Shaping a nanobody against an RNA polymerase alpha C-terminal domain protein

The starting design is a nanobody that rests its CDR2 and CDR3 loops on a mostly helical surface of the target, an RNA polymerase alpha subunit C-terminal domain-containing protein from Bacteroidota.

Target: MQDPEYILQLGLAELTASDLFKNTALAMGFENLGEMLQVKIIEMQNLEGFTFRWLEDYMQVLERYGLLDRV

Starting nanobody: QVQLVESGGGLVQTGDSLRLSCAASGRTSSLEAMGWFRQAPGKERELVAAIIFGFPKNYYADFAKGRFTISRDNAKNMLYLRMSSLKPEDTAVYYCAAVKNILGVFLPRYYDYWGQGTQVTVSS

Backbone model:
């Protein structure tokens, strides 16, 4: 069982997620999901690398770790 | 609360065009996206297209690209789906839906509000 607070602090490279998600999120300047959840999606769309495909991958990561309800 | 009412479905022939409409009422200011889903008999509901409020481009499923256009009239609180070059495989119940959280836009279980559905049947 993975504690949500632990997952929020886990480095993005350590997540079970697509390379597209991890590499893009890291290039955007995020270190973990906790930081990403503090940013509204409407504001993320202005970041380099943002696509609907990446957003879909981000949503899948949040669902995988049970975090989609925290947004 | 938000209420969604679809209209515009019907029986058409292969190659025809059809425009679906969805009237939204209630507290629509809380919504972050609206979309159209479809469900054929025995299949799961699938996203057709979505408008994410504030995004410059709309989302389209691969099967819809080039044939379907989603649009919104903010003044009238109307969502539309114009479907052209219809094929028998487009036969389904089409649902208007709305979601308060943009991160749920791709999954039907996260949509907060649903219309009753409107049947589209495309004959050979």
């Amino acid at each position: 069982m993975q504690d949500p607070e632990y997952i929020l602090q886990l480095g993005l490279a350590e997540l079970t997620a697509s390379d597209l998600f991890k590499n893009t999120a890291l290039a955007m300047g995020f270190e973990n999901l906790g930081e990403m959840l503090q940013v509204k999606i409407i504001e993320m769309q202005n970041l380099e690398g943002f696509t609907f495909r990446w957003l879909e991958d981000y949503m899948q990561v949040l669902e995988r770790y049970g975090l989609l309800d925290r947004v | 609360q938000v209420q969604l009412v679809e209209s515009g479905g019907g029986l058409v022939q292969t190659g025809d065009s059809l425009r679906l409409s969805c009237a939204a009422s209630g507290r629509t200011s809380s919504l972050e996206a609206m979309g159209w889903f479809r469900q054929a008999p025995g299949k799961e509901r699938e996203l057709v297209a979505a408008i994410i409020f504030g995004f410059p481009k709309n989302y389209y499923a691969d099967f819809a690209k080039g044939r379907f256009t989603i649009s919104r009239d903010n003044a009238k609180n109307m969502l539309y789906l114009r479907m052209s070059s219809l094929k028998p495989e487009d036969t389904a119940v089409y649902y208007c839906a709305a979601v308060k959280n943009i991160l749920g836009v791709f999954l039907p279980r996260y949509y907060d509000y649903w219309g009753q559905g409107t049947q589209v049947t495309v004959s050979s």

In CDR2, binder I52, F55 and Y59 gather around target F52, while the backbone of binder G54 hydrogen-bonds to target Q45. CDR3 covers a largely hydrophobic patch that includes target I41, L55, M59, L68 and V71, and forms a salt bridge to target E63.

Every structure and outcome here is predicted by computer, and none is measured. Numbering is sequential along each chain and follows no antibody scheme. All swaps are in the binder, and each design is made from and compared with the best so far, called the template.

1. G104 in CDR3 just grazes target M59. What does G104N do? Result: Computed binding goes down. The model finds no reliable pose, so the new contacts are unknown. The loop may need glycine's small size or backbone freedom here.

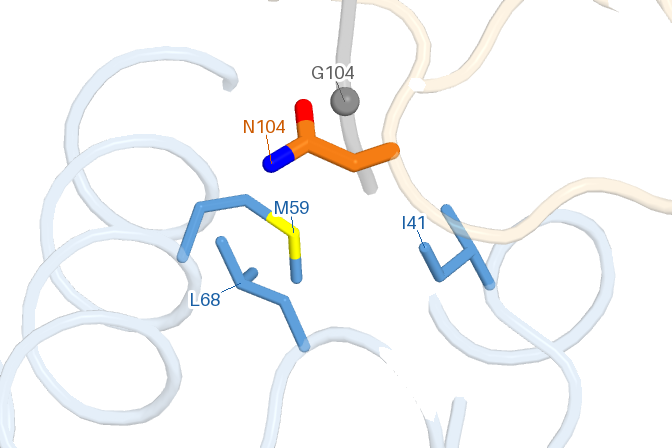
G104N beside target I41, M59 and L68, with the old side chain gray, the new one orange and target residues blue. The close-ups each come from a single predicted structure, whose polar contacts are dashed; the text counts only contacts that most of the models share.

2. N58 in CDR2 has only marginal contact with target F52. How does N58R fare? Result: The swap lowers computed binding and leaves the pose uncertain. The faint original contact does not explain the loss.

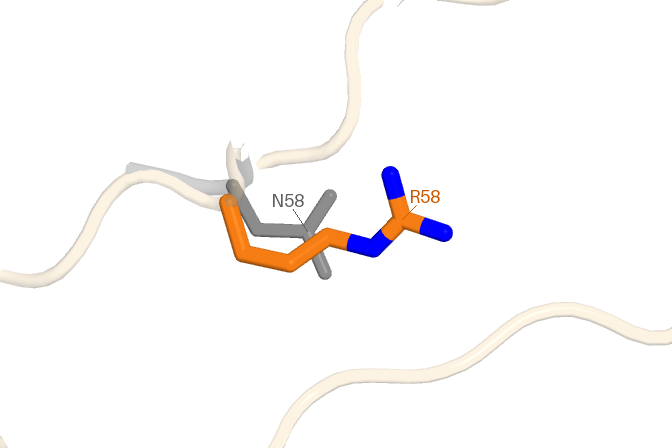
N58R laid onto the template's pose, with no target residue close enough to be drawn.

3. K57 in CDR2 brushes target F52, and R109 in CDR3 pairs with target E63. What follows from K57R/R109G? Result: Computed binding falls, with no dependable pose. Removing the salt bridge is a plausible cause, but the two swaps cannot be judged separately.

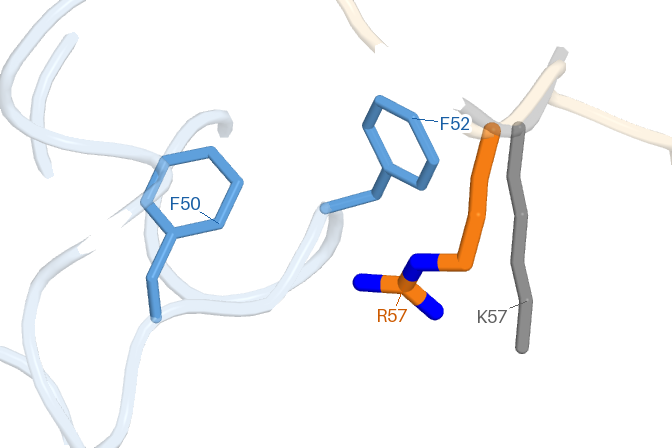
K57R with target F50 and F52.

4. F106 in CDR3 lies against target L55, E56 and M59. What happens with F106L? Result: Computed binding goes down, and the nanobody cannot be placed with confidence. Leucine is also hydrophobic, but it probably covers less of this helix than the ring does.

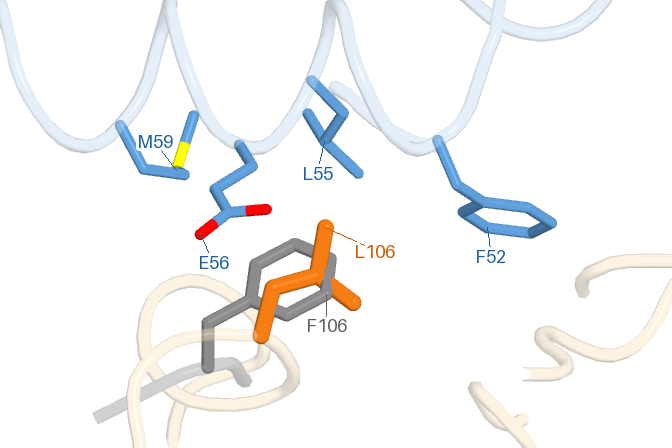
F106L with target F52, L55, E56 and M59.

5. Y110 in CDR3 rests on target L68. What is the effect of Y110G? Result: Computed binding drops, and no trustworthy pose emerges. Glycine likely leaves the target's leucine uncovered and may also loosen the loop.

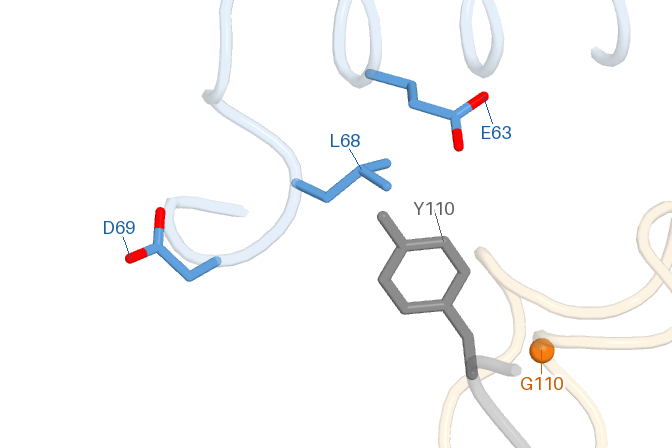
Y110G with target E63, L68 and D69.

6. I102 in CDR3 sits against target I41. How does I102R compare? Result: It sends computed binding down. The pose is unresolved, but a charged side chain would seem a poor partner for the target's isoleucine.

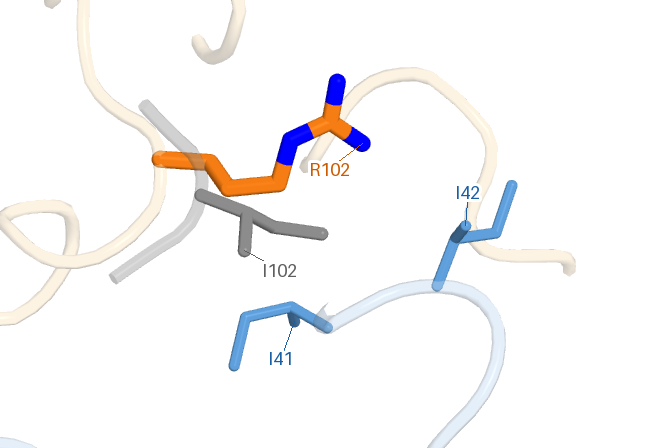
I102R with target I41 and I42.

7. L107 in CDR3 contacts target M59, and binder R109 bridges to target E63. What does L107E/R109L do? Result: Computed binding goes down, without a reliable pose. The pair removes a positive charge and adds a negative one near the target's glutamate, and either change could be responsible.

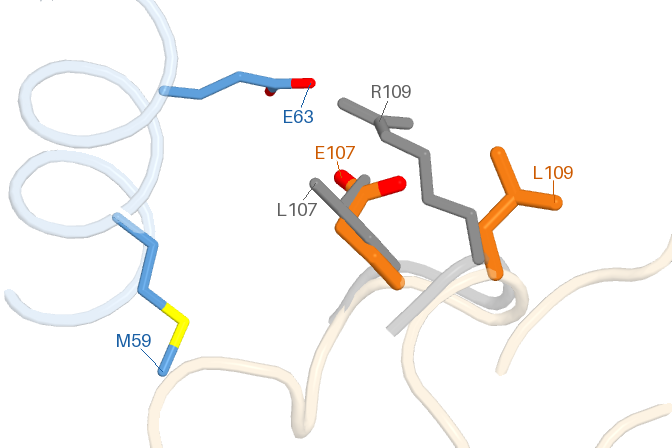
L107E/R109L with target M59 and E63.

8. K57 skims target F52, while L103 in CDR3 nestles among target I41, Y58, L62 and V71. What comes of K57D/L103R? Result: Computed binding goes up, and this design becomes the template. R103 lies along target L68, D69 and V71 and hydrogen-bonds to the backbone of D69. Binder D57 still only skims target F52, and binder L107 loses its packing against target M59. The new contacts at 103 may explain the gain, though neither swap is tested alone.

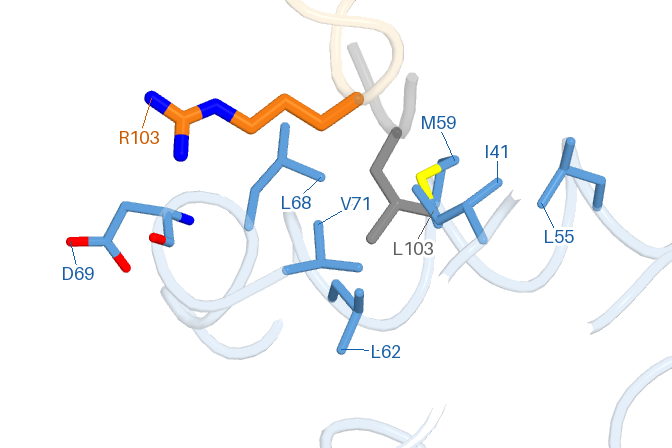
L103R with target I41, L55, M59, L62, L68, D69 and V71.

9. F55 in CDR2 fits against target I42, Q45, F50 and F52, while binder N58 hardly reaches target F52. How does F55L/N58W fare? Result: Computed binding goes down sharply, and the pose is uncertain. Losing a well-surrounded ring is a likely cost, although the bulky tryptophan may contribute too.

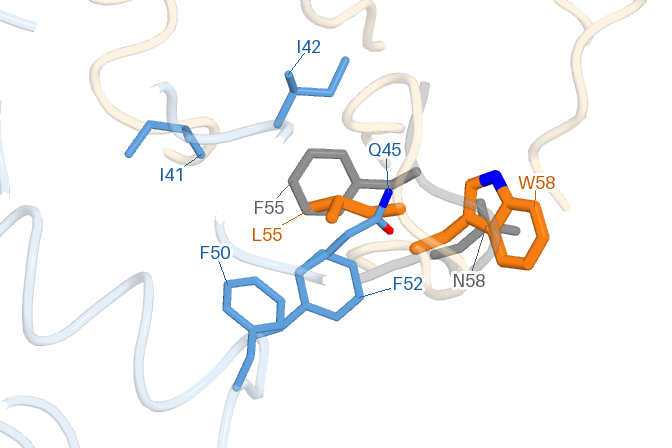
F55L/N58W with target I41, I42, Q45, F50 and F52.

10. R103 runs along target L68, D69 and V71, bonding to the D69 backbone. What happens with R103P? Result: There is a large fall in computed binding, with no convincing pose. Besides removing arginine's contacts, proline restricts the backbone and lacks an amide hydrogen, so it may distort CDR3.

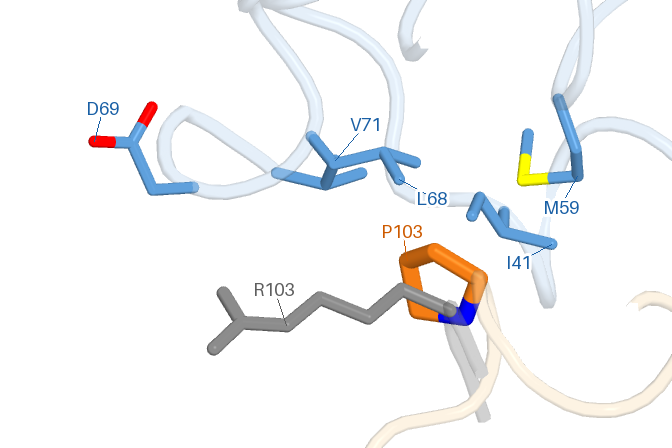
R103P with target I41, M59, L68, D69 and V71.

11. Y59 in CDR2 leans on target F52. What does Y59F do? Result: Computed binding drops steeply. Only a hydroxyl is removed, which suggests that this group supports the interface or the loop's shape. Without a reliable pose, the contacts cannot say how.

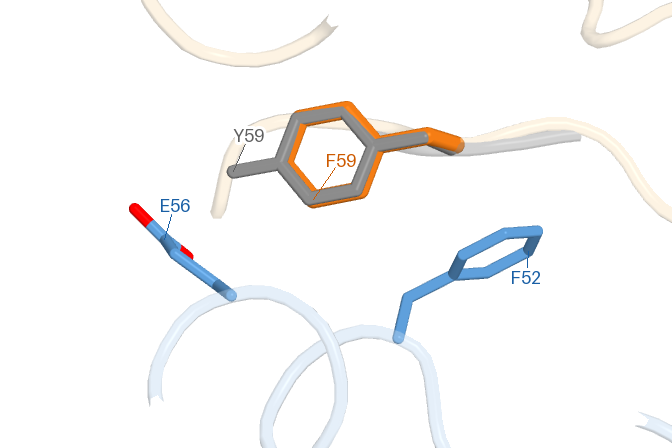
Y59F with target F52 and E56.

12. P56 in CDR2 makes glancing contact with target Q45. How does P56T compare? Result: Computed binding rises, and the swap joins the template. T56 forms a backbone hydrogen bond to target Q45. Elsewhere, binder F55 gains contact with target L55, and binder Y110 hydrogen-bonds to target E63. Replacing proline probably frees the backbone to meet the target's glutamine.

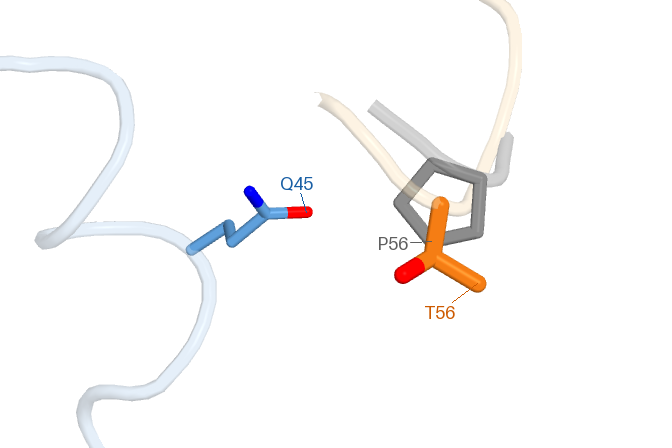
P56T with target Q45.

13. T56 holds target Q45 through a backbone hydrogen bond. What follows from T56G? Result: Computed binding goes far down. G56 keeps the bond, so that contact alone cannot explain threonine's advantage. Glycine may leave the loop too flexible, where proline constrains it too much.

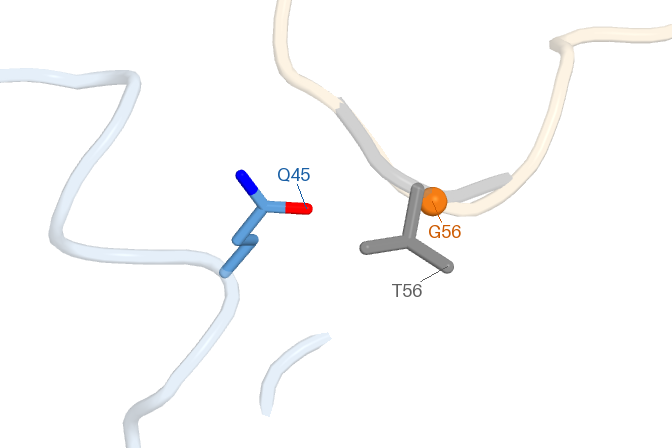
T56G with target Q45.

14. L107 now only grazes target E63. What is the effect of L107I? Result: Computed binding is about unchanged, and the template keeps leucine. I107 lightly brushes target E63 and L68, so apparently neither isomer engages this surface much.

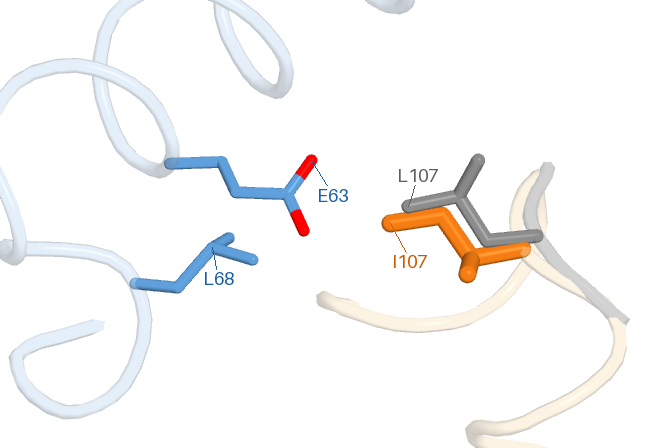
L107I with target E63 and L68.

15. In the current template, R103 lies against target L68, D69 and V71. How does R103S fare? Result: Computed binding goes up, and serine is carried forward. Of those three target residues, S103 packs against only V71. Binder Y110 gains packing with target E63, while binder I52 loses it with target F52. A long side chain seems unnecessary at 103, and a small one without proline's constraints may let CDR3 settle better.

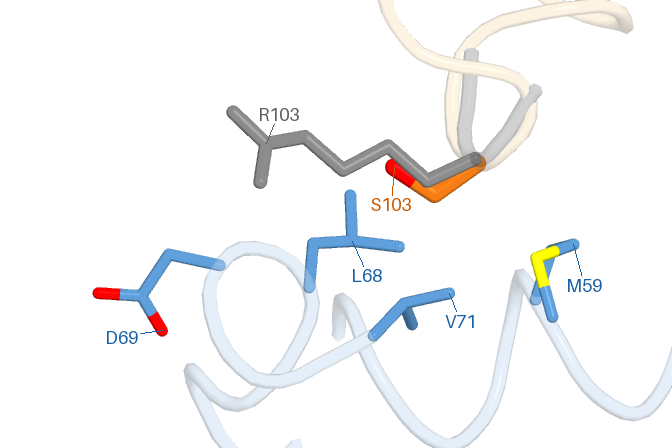
R103S with target M59, L68, D69 and V71.

16. N58 remains at the fringe of target F52. What does N58P do? Result: Computed binding stays about level, and the template is retained. P58 has the same faint contact. Given the loss with arginine, this position may tolerate compact residues more readily than long ones.

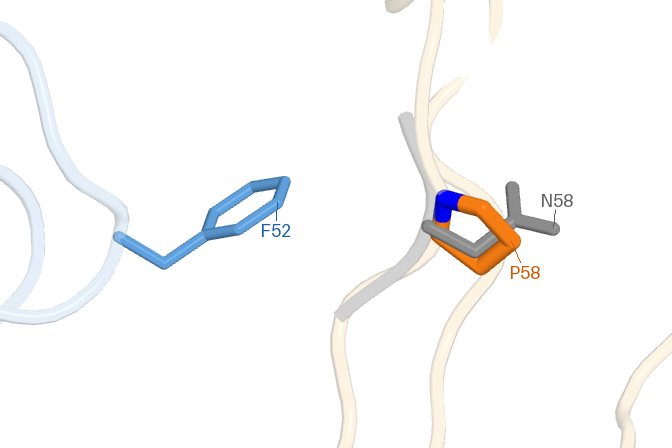
N58P with target F52.

17. L107 has just a light touch on target E63. What happens with L107F? Result: The swap raises computed binding and enters the template. F107 packs against target M59, Q60, E63 and L68. The broad ring probably spans a surface that leucine and isoleucine cannot cover as well.

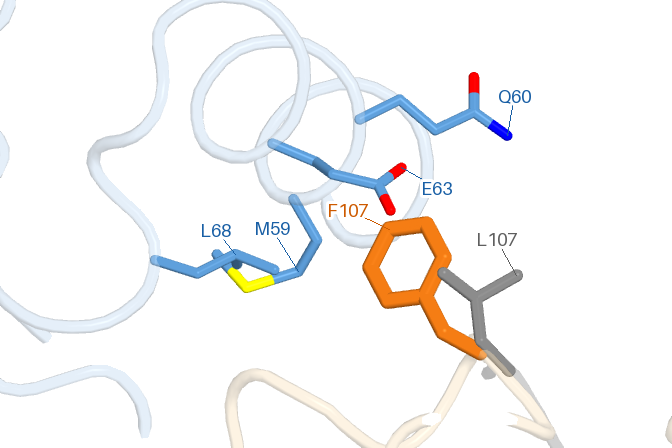
L107F with target M59, Q60, E63 and L68.

18. With binder F107 in place, N58 still scarcely meets target F52. How does N58P fare in this setting? Result: Computed binding again holds roughly steady, so asparagine stays. P58 remains marginal to target F52 and appears to add nothing.

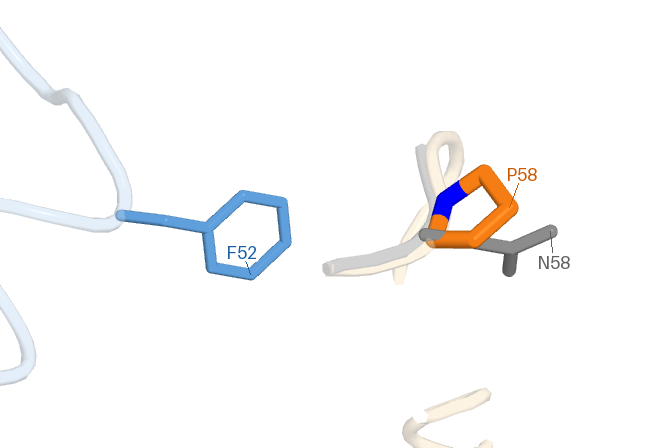
N58P on the F107 template, with target F52.

The best overall is design 17, which carries P56T/K57D/L103S/L107F relative to the start. Its computed binding is far above that of the starting nanobody, and its interface is predicted with confidence.

Final nanobody: QVQLVESGGGLVQTGDSLRLSCAASGRTSSLEAMGWFRQAPGKERELVAAIIFGFTDNYYADFAKGRFTISRDNAKNMLYLRMSSLKPEDTAVYYCAAVKNISGVFFPRYYDYWGQGTQVTVSS

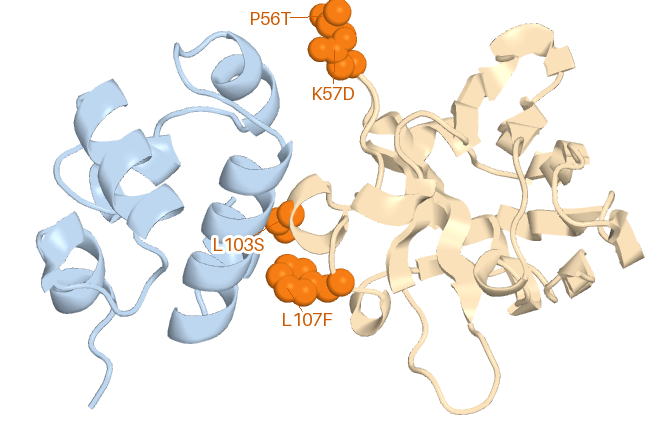
The whole final complex, with the target pale blue, the binder pale orange and the side chains that differ from the start as orange spheres.

In CDR2, the predictions favor an aromatic F55 set among target I41, I42, Q45, F50, F52 and L55, and a tyrosine at binder position 59, hydroxyl included, against target F52. The backbones of binder G54 and T56 hydrogen-bond to target Q45, with threonine preferred at 56 over proline or glycine. Binder positions 57 and 58 make little contact, and the separate value of D57 is unknown.

In CDR3, they favor hydrophobic I102 against target I41, and aromatic rings at binder positions 106, 107 and 110 to cover target L55, M59, L68 and their neighbours. A positive R109 pairs with target E63, although it is only ever changed alongside another swap. Small, polar S103 touches target V71 and, in the final model, hydrogen-bonds to the backbone of target L68.

The predictions argue against shrinking the binder's aromatic side chains, and against glycine at 56, arginine at 58 or 102, phenylalanine at 59, proline at 103 and asparagine at 104.